Substitutions in a minibinder against a Nitzschia inconspicua cyclic phosphodiesterase-like protein

Target, the cyclic phosphodiesterase-like protein (possibly a single domain of it): MASQMETISTTTTVSKHSQQRLPPNTQLSLWLVPPEPQRTTLQSEIDRLAKQYGGPTFPPHVTLMGRIEVTTLQEQQLVIDRLHSAIRRRQQQQQPGSIKCRFESFLTFPQCWNQALIAEMEQTPDLIELCDLVRQAVGQTQSGWKFPSPSNVPHLSLFYGTEDSVPAITDISTVLLPLSFDAHKMEVYRLQTGLEYVPTWERMATIDLCYHDDDNSNINCKNSIGSS

Starting minibinder, 80 residues: MEAVIEKTRKFFANLDPENIYDVKIKSIEDKGDGIYDVIVLAYSKKDGSRYLTEYTTTVKPMPEGRLLYNLPSSVEKKLN

Predicted complex (target, then binder):
């Protein structure tokens, strides 16, 4: 009869992780982000429009997938892990590292606060394939480009606002965009839906699309293989 | 004008690329200040039926050959 036979009343600390609930209506959004110098140029235009028409500022991005609902930190981490695995497999299959995002045209949706003014992206095969890859990895939403928007295309938002704050389209005399940018990274953002929550949006992860070390990304990405 | 027509055809085709199979510009009129009134015909096929959607919008040219569209209004008609 060993006196050590029963020391355990299990103190389970596992329930601490199951108690890490997120606020209601928490979503993840997956973004391609512009590198410098295009990021600064795009940020300046976003900031200018926000000041001119009365809206929040936000980071420039192209949404690959949105409305990924999560209720716990464990669910959030599962999504991030699946995305890392999917991108690693893409790299092992020698897919292109970076994604070229080309701006095509603008569209205003005055009654859609998060697409009040957008710039649409050219639907290249590489961009579409990446969108499909991440949707399959996450598995929560149906295929397609329709986030809460009539637009069925990838886009970069330039202005968020209520229907009261969206000006007549004819009042926008200029918007200066670069011709394109090469996205080397995906970012995972955690957000709650609503114009009032935009300042609280928070990056949860960064996923490198390139084959090589980030310290050498501008040398080691496939787009650095020049014509010689 | 030709660049506006081509870009506008592409824009409307991309609204639903799986179902829209043809897009034609019915009319395009310069209303002044470089703003155009545009009527677009989009032909689609869904669930074995064909549809014609007539879109009405305005188009404003922006720098570097880009176009700005207002949210189109539309009327749809089933063809068969």
């Amino acid at each position: 009869m060993a006196s050590q036979m029963e020391t355990i009343s299990t103190t389970t600390t596992v329930s601490k992780h199951s108690q890490q609930r997120l606020p209601p209506n928490t979503q993840l959004s997956l973004w391609l982000v512009p590198p410098e110098p295009q990021r600064t140029t795009l940020q300046s235009e976003i900031d200018r429009l926000a000041k001119q028409y009365g809206g929040p500022t936000f980071p420039p991005h192209v949404t690959l997938m949105g409305r990924i609902e999560v209720t716990t930190l464990q669910e959030q981490q599962l999504v991030i892990d699946r995305l890392h695995s999917a991108i690693r497999r893409r790299q092992q299959q020698q897919q292109p590292g970076s994604i070229k995002c080309r701006f095509e045209s603008f569209l205003t949706f005055p009654q859609c606060w998060n697409q009040a003014l957008i710039a649409e992206m050219e639907q290249t095969p590489d961009l579409i394939e990446l969108c499909d890859l991440v949707r399959q990895a996450v598995g929560q939403t149906q295929s397609g480009w329709k986030f809460p928007s009539p637009s069925n295309v990838p886009h970069l938002s330039l202005f968020y606002g209520t229907e009261d704050s969206v000006p007549a389209i004819t009042d926008i005399s200029t918007v200066l965009l670069p011709l394109s940018f090469d996205a080397h990274k995906m970012e995972v953002y955690r957000l709650q839906t609503g114009l009032e929550y935009v300042p609280t949006w928070e990056r949860m992860a960064t996923i490198d699309l390139c084959y090589h070390d980030d310290d050498n990304s501008n040398i080691n990405c496939k787009n650095s293989i020049g014509s010689s | 004008m030709e660049a506006v027509i081509e870009k506008t055809r592409k824009f409307f085709a991309n609204l639903d690329p799986e179902n829209i199979y043809d897009v034609k510009i019915k009319s395009i009129e310069d209303k002044g200040d470089g703003i155009y009134d545009v009527i677009v015909l989009a032909y689609s096929k869904k669930d074995g039926s064909r549809y014609l959607t007539e879109y009405t919008t305005t188009v404003k040219p922006m720098p570097e050959g880009r176009l700005l569209y207002n949210l189109p209004s539309s009327v749809e008609k089933k063809l068969n």

The site centres on the target strand from Glu104 to Thr108 and the loop that follows, including Phe109 and Gln111. Nearby lie target Glu120, Gln123 and the stretches Trp145 to Pro150 and Pro167 to Ile172. All structures and binding effects here are predicted from modelled interfaces, not measured. Substitutions are always in the binder, and each round is compared with the baseline, the best design so far.

Round 1. If we introduce K60R/L68I, what we see is looser predicted binding. The substitutions keep a positive charge on binder strand 3 and an aliphatic side chain on strand 4. Neither the starting design nor the variant docks reliably, so contacts cannot explain the difference.

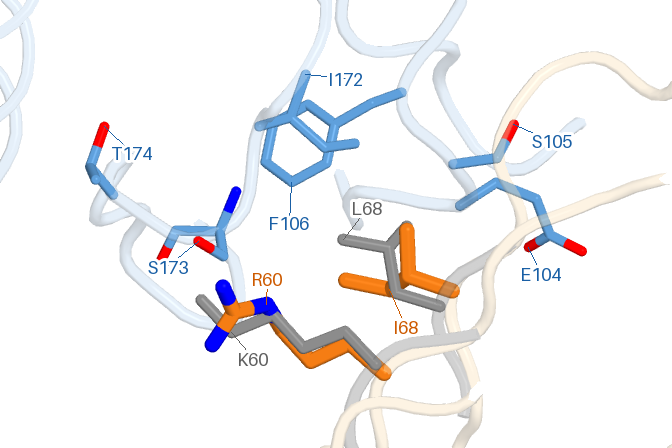
L68I and K60R near target Phe106 and Ile172, with the old binder laid onto the new pose (old side chains gray, new ones orange, target residues blue). Dashes in these pictures mark polar contacts in a single prediction; the discussion ignores those that don't recur across predictions.

Round 2. The N14G/I35H variant shows poorer predicted binding. Glycine tends to destabilize helices and may do so in binder helix 1, while histidine makes a strand 2 position more polar. With the binder's placement still uncertain, any explanation is conjecture.

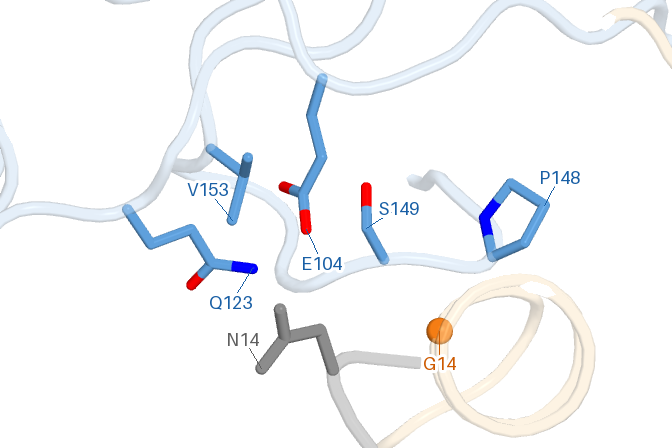
N14G with target Gln123, Pro148 and Val153.

Round 3. Incorporating M62N/N70L is predicted to reduce affinity. Binder strand 3 loses a hydrophobic side chain and strand 4 gains one, but there is no dependable interface to inspect. The starting design remains the baseline.

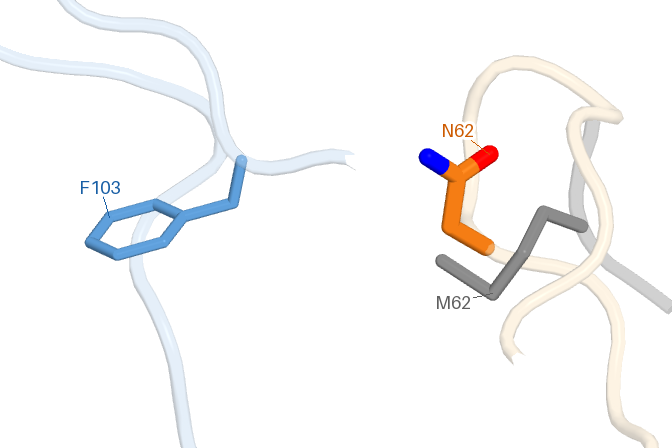
M62N near target Phe103, with the old binder laid onto the new pose.

Round 4. When K46Y/L67S is introduced, the modelled complex is tighter, and the variant becomes the baseline. The binder now adopts a defined position. Its Tyr46, on strand 2, rests against target Pro148, a favorable type of ring pairing, and its Ser67, on strand 4, hydrogen bonds backbone to backbone with target Phe106. That bond does not require a serine side chain, and either substitution could be responsible for the gain.

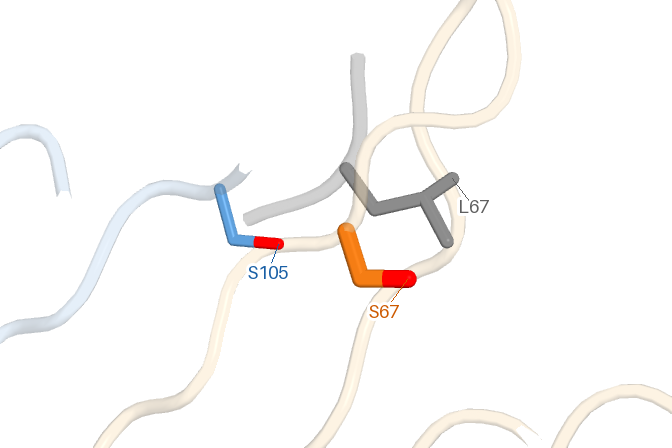
L67S beside target Ser105.

Round 5. Predicted binding under F11Y/Y55R is about the same, and the baseline stays. In helix 1, binder Phe11 lies against target Ser105, Leu107 and Glu120; tyrosine gives up Ser105 but hydrogen bonds to Glu120. On strand 3, binder Arg55 bonds to the backbone of target Pro148, where Tyr55 has no lasting contact. The new bonds may only repay the cost of removing water from these polar groups.

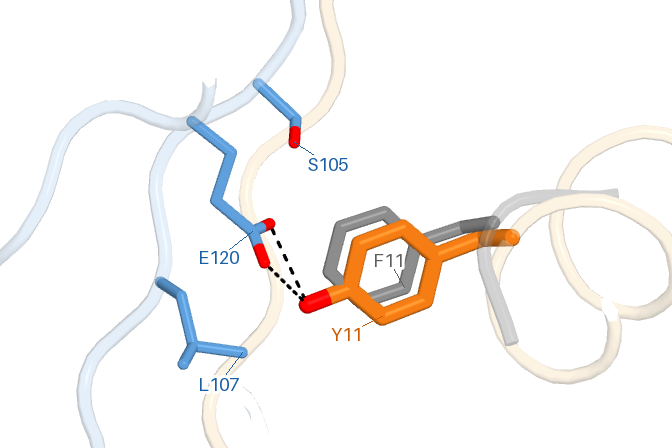
F11Y with target Ser105, Leu107 and Glu120.

Round 6. If we introduce N70R/S74V, what we see is much tighter predicted binding, and both strand 4 substitutions are carried forward. Binder Asn70 hydrogen bonds to target Thr108, whereas arginine only grazes Thr108, Ala168 and Ile169. Binder Val74 replaces serine's faint contact with target Gln111 by hydrophobic packing against Phe109. Binder residues 66 to 68 also gain contacts with target Phe103, Ser105 and Leu107, while losing a bond to Pro178. The whole strand may be better seated, though neither substitution is tested alone.

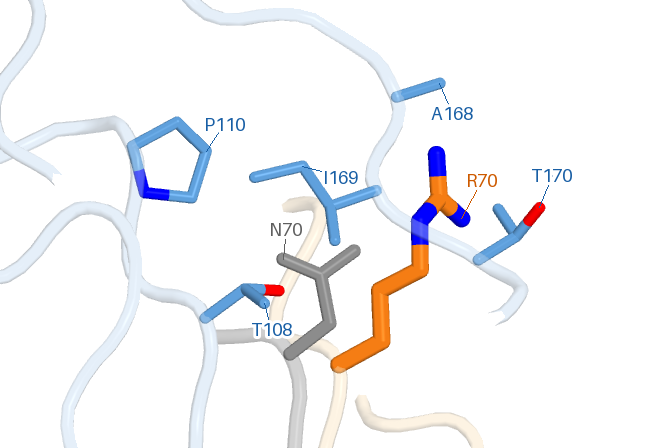
N70R with target Thr108, Ala168 and Ile169.

Round 7. The Y69I/S73K variant shows far poorer predicted binding. On strand 4, binder Ile69 keeps tyrosine's backbone bonds to target Phe106 and Thr108 and its contact with Leu107, but no longer reaches Ser105. Binder position 73 skims target Gln111 either way. Binder Phe11, Met62 and Glu64 also lose packing, so removing the aromatic ring may loosen the wider interface.

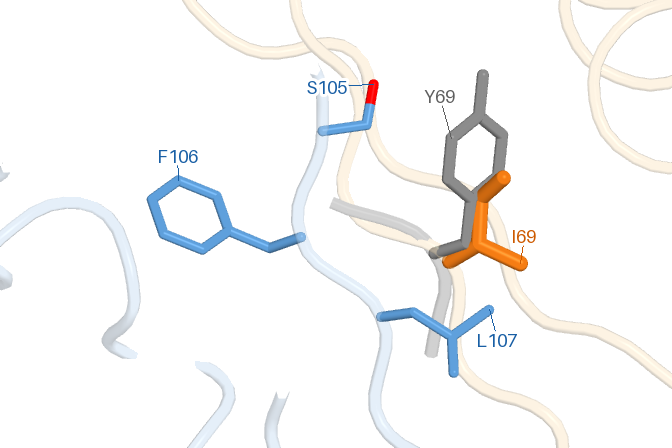
Y69I with target Ser105, Phe106 and Leu107.

Round 8. Incorporating S44D/D47Y is predicted to reduce affinity sharply. In the baseline, Ser44 on binder strand 2 just brushes target Pro148, and loop residue Asp47 has no stable partner. The variant cannot be placed reliably. A charge beside the nonpolar proline could be costly, but such sparse contacts do not explain the size of the loss.

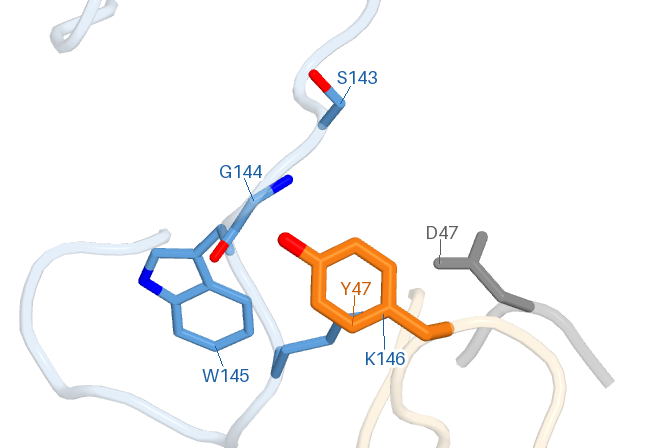
D47Y near target Trp145 and Lys146, with the variant laid onto the earlier design's pose.

Round 9. When D16S/L71I is introduced, the modelled complex is far weaker and its arrangement becomes uncertain. Binder loop residue Asp16 contacts target Pro148 in the baseline, while binder Leu71 covers target Leu107 and Phe109 and pairs with the Thr108 backbone. Isoleucine branches closer to the main chain and may fit this strand 4 position badly, although losing Asp16 could matter as much.

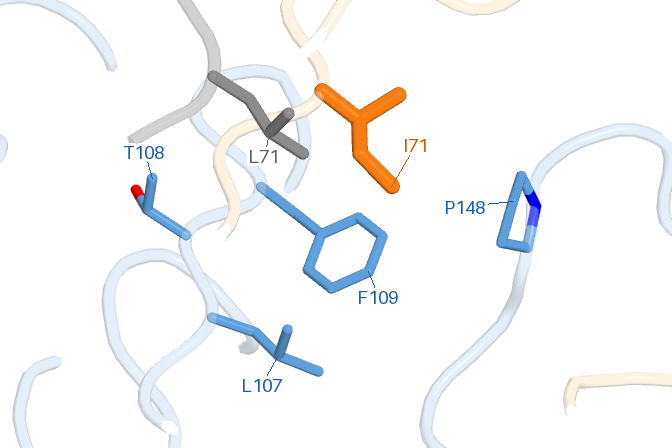
L71I with target Leu107, Thr108 and Phe109.

Round 10. Predicted binding under L68M/E76W is severely impaired. On baseline strand 4, Leu68 sits among target Phe106, Leu107 and Ile172, and Glu76 lies against target Phe147. With a more flexible methionine and a much bulkier tryptophan, the binder has no trustworthy docking position, and this round cannot separate their effects.

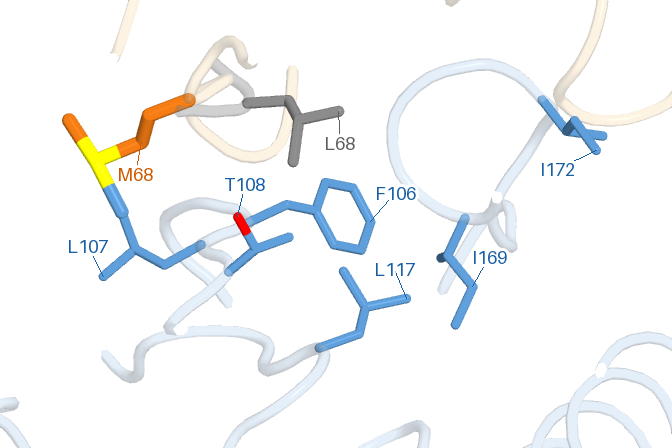
L68M with target Phe106, Leu107 and Ile172.

Round 11. If we introduce R66K/Y69H, what we see is much looser predicted binding. On strand 4, binder Arg66 bonds to the backbone of target Phe103 and lies along Phe103, Glu104 and Phe106; lysine retains only the Glu104 contact, despite having the same charge. Binder His69 keeps the backbone pairing but loses tyrosine's packing against target Ser105 and Leu107, and binder Ser67 loses its bond to Ser105. Strand pairing appears to need side-chain support.

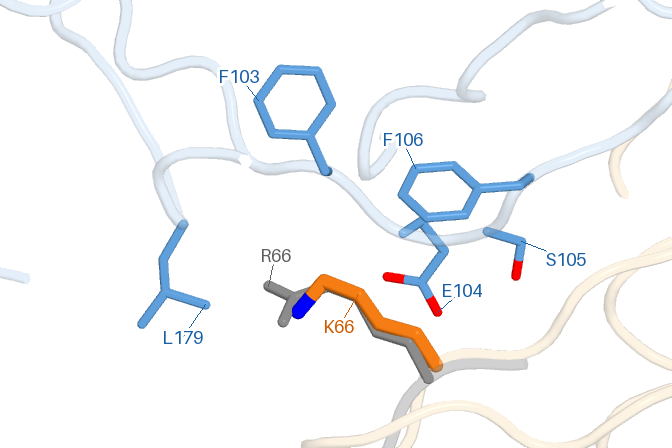
R66K with target Phe103, Glu104 and Phe106.

Round 12. The L15F/M62L/P72K variant shows better predicted binding and becomes the baseline. In helix 1, binder Leu15 reaches only target Pro150, whereas phenylalanine spans Leu107, Pro148, Ser149 and Pro150. Binder Leu62 keeps methionine's contact with target Phe106 but not those with Ile172 and Ser173. Where proline has no steady partner, the backbone of binder Lys72 bonds to target Gln111. Broader aromatic packing and a less constrained strand 4 are both plausible contributors.

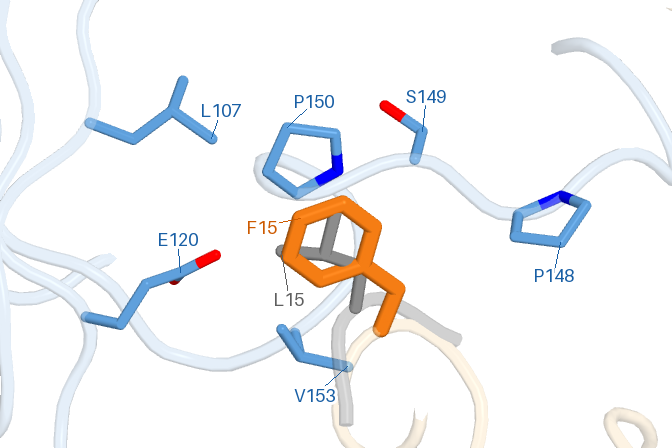
L15F with target Leu107, Pro148, Ser149 and Pro150.

Round 13. Incorporating F11S/D16N is expected to reduce affinity. Binder Ser11 loses the ring's contact with target Leu107 and hardly reaches Ser105 or Glu120. Binder position 16 shifts from the edge of target Pro148 onto Val153, and binder Phe15 leaves target Ser149 and Pro150. A new salt bridge from binder Glu18 to target Arg135 apparently cannot make up for the lost packing.

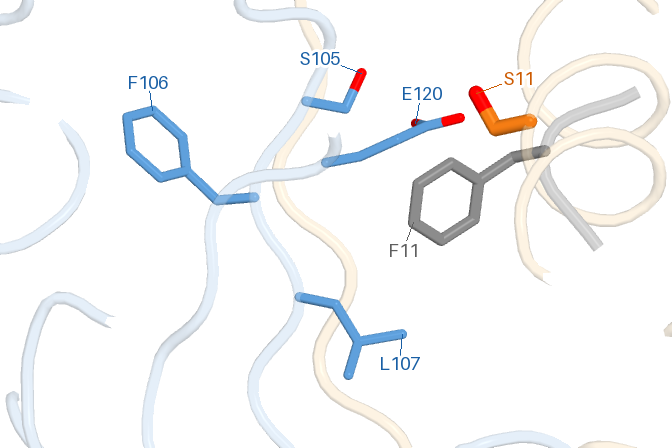
F11S with target Ser105, Leu107 and Glu120.

Round 14. When N14R/L62D/L68M is introduced, the modelled complex is about as tight, and the baseline stays. Binder Arg14 keeps asparagine's contacts with target Gln123 and adds a salt bridge to Glu120, while binder Asp62 loses target Phe106. Binder Met68 retains target Phe106 and Ile172 and exchanges Ile169 for Thr108, Leu117 and Thr170. Gains and losses may cancel. Tolerance of Met68 here points toward Trp76 as the problem in round 10, although the backgrounds differ.

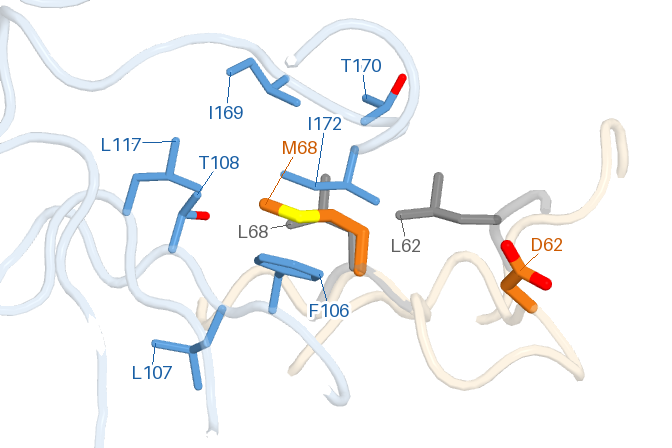
L68M and L62D with target Phe106, Leu117 and Ile172.

Round 15. Predicted binding under L71N/E76D is improved, and both substitutions join the baseline. Binder Asn71 gives up leucine's contact with target Leu107 but keeps Phe109 and the backbone pairing with Thr108. Binder Asp76 meets target Phe147 as glutamate does, and binder Ser44 now settles against target Pro148. These compact polar side chains may allow a closer fit, but the contacts offer no clear explanation.

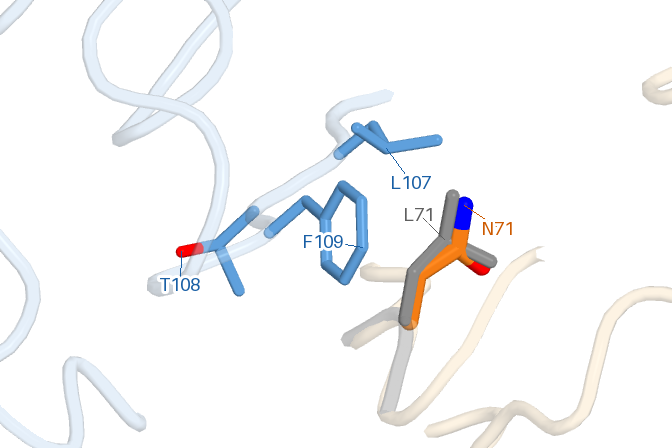
L71N with target Leu107, Thr108 and Phe109.

Round 16. If we introduce F15W/S73H, what we see is much looser predicted binding. Binder Trp15 keeps target Leu107 but leaves Pro148, Ser149 and Pro150 for Ile118 and Glu120, and neighboring binder Asn14 loses its packing against target Gln123. Binder position 73 remains marginal. The likelier cause is that the larger indole does not fit where phenylalanine bridges the target's strand and its proline-rich stretch.

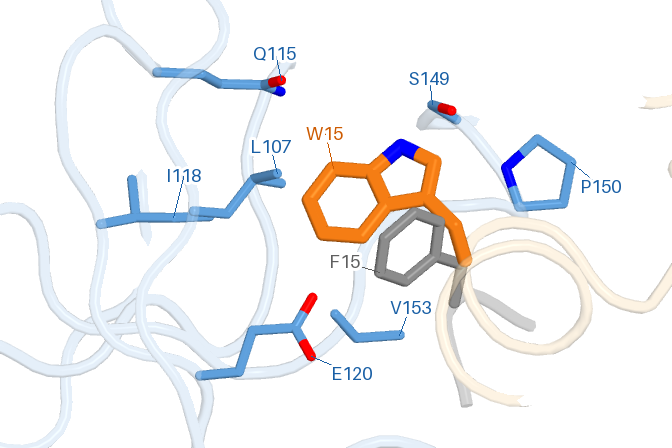
F15W with target Leu107, Ile118, Glu120 and Pro150.

Round 17. The I20V/K60G/L68P variant shows far poorer predicted binding and no longer docks convincingly. In the baseline, binder loop residue Ile20 touches target Pro148, binder Lys60 bonds to the target Thr170 backbone and forms a salt bridge with Asp171, and binder Leu68 fills the patch around target Phe106 and Ile172. Proline and glycine both tend to destabilize strands, so the binder's sheet may suffer along with these contacts.

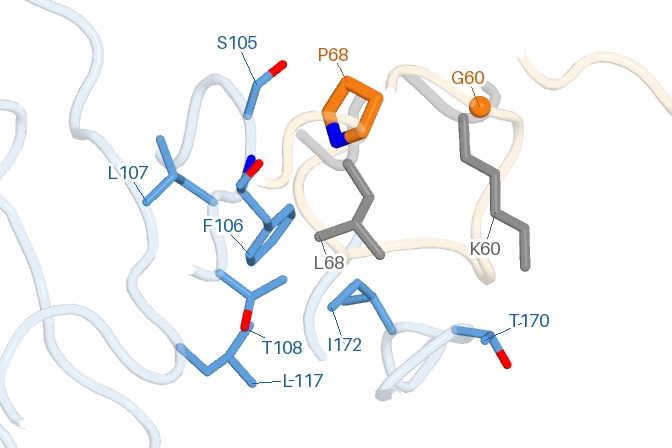
L68P and K60G near target Phe106, Thr170 and Ile172, with the variant laid onto the earlier design's pose.

Round 18. Incorporating Y69M/N71W is predicted to reduce affinity greatly. Backbone pairing survives at both positions. Binder Met69 contacts target Leu107 in place of Ser105, and binder Trp71 adds target Leu107, Ser149 and Pro150. However, binder Ser44, Tyr46 and Arg66 lose contacts with target Pro148, Phe147 and Phe103, respectively. The added bulk, the missing tyrosine or both may shift the binder out of place.

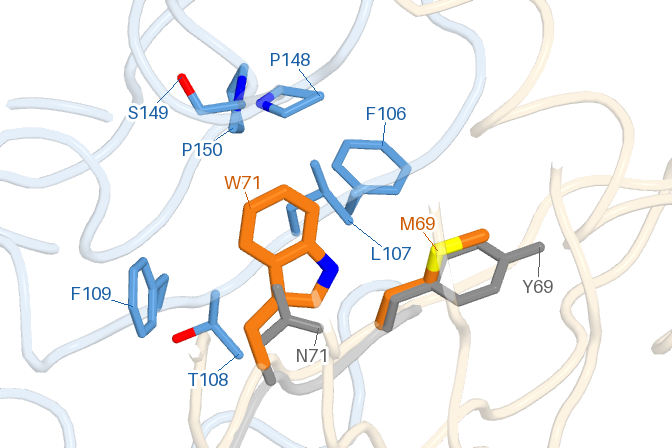
N71W and Y69M with target Leu107, Phe109 and Pro150.

The best design overall is the round 15 variant, which carries L15F/K46Y/M62L/L67S/N70R/L71N/P72K/S74V/E76D. It has a confidently modelled interface and is predicted to bind far better than the start.

Final sequence: MEAVIEKTRKFFANFDPENIYDVKIKSIEDKGDGIYDVIVLAYSKYDGSRYLTEYTTTVKPLPEGRSLYRNKSVVDKKLN

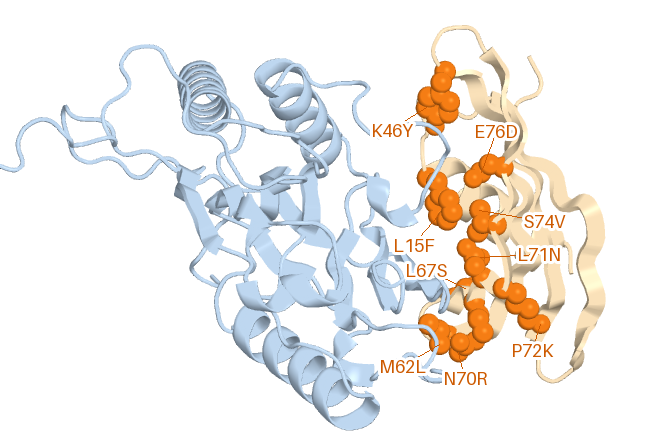
The whole final complex, with the target pale blue, the binder pale orange and side chains that differ from the start as orange spheres.

The predictions favor a binder whose strand 4 pairs with the backbone of target Phe106 and Thr108 through positions 67, 69 and 71, with side chains supporting that pairing. Binder Arg66 reaches the target Phe103 backbone, and Tyr69 covers target Ser105; every variant that replaces this tyrosine fares far worse, though always alongside another substitution. Binder position 68 suits a hydrophobic side chain against target Phe106 and Ile172, with Leu62 beside it and Lys60 facing target Asp171. Further along the binder strand, the favored combination is Arg70, a compact Asn71, lysine in place of proline at 72, Val74 against target Phe109 and a short acidic residue at 76.

Away from the strand pair, the predictions favor aromatic rings of moderate size: binder Phe11 (or tyrosine) over target Leu107, Phe15 between target Leu107 and Pro150, and Tyr46 against target Phe147 and Pro148. Because substitutions come in groups, the cautions are inferences. The models argue against tryptophan at binder positions 15, 71 and 76, a small polar residue at 11, aspartate at 44 together with tyrosine at 47, and glycine or proline at strand positions 60 and 68.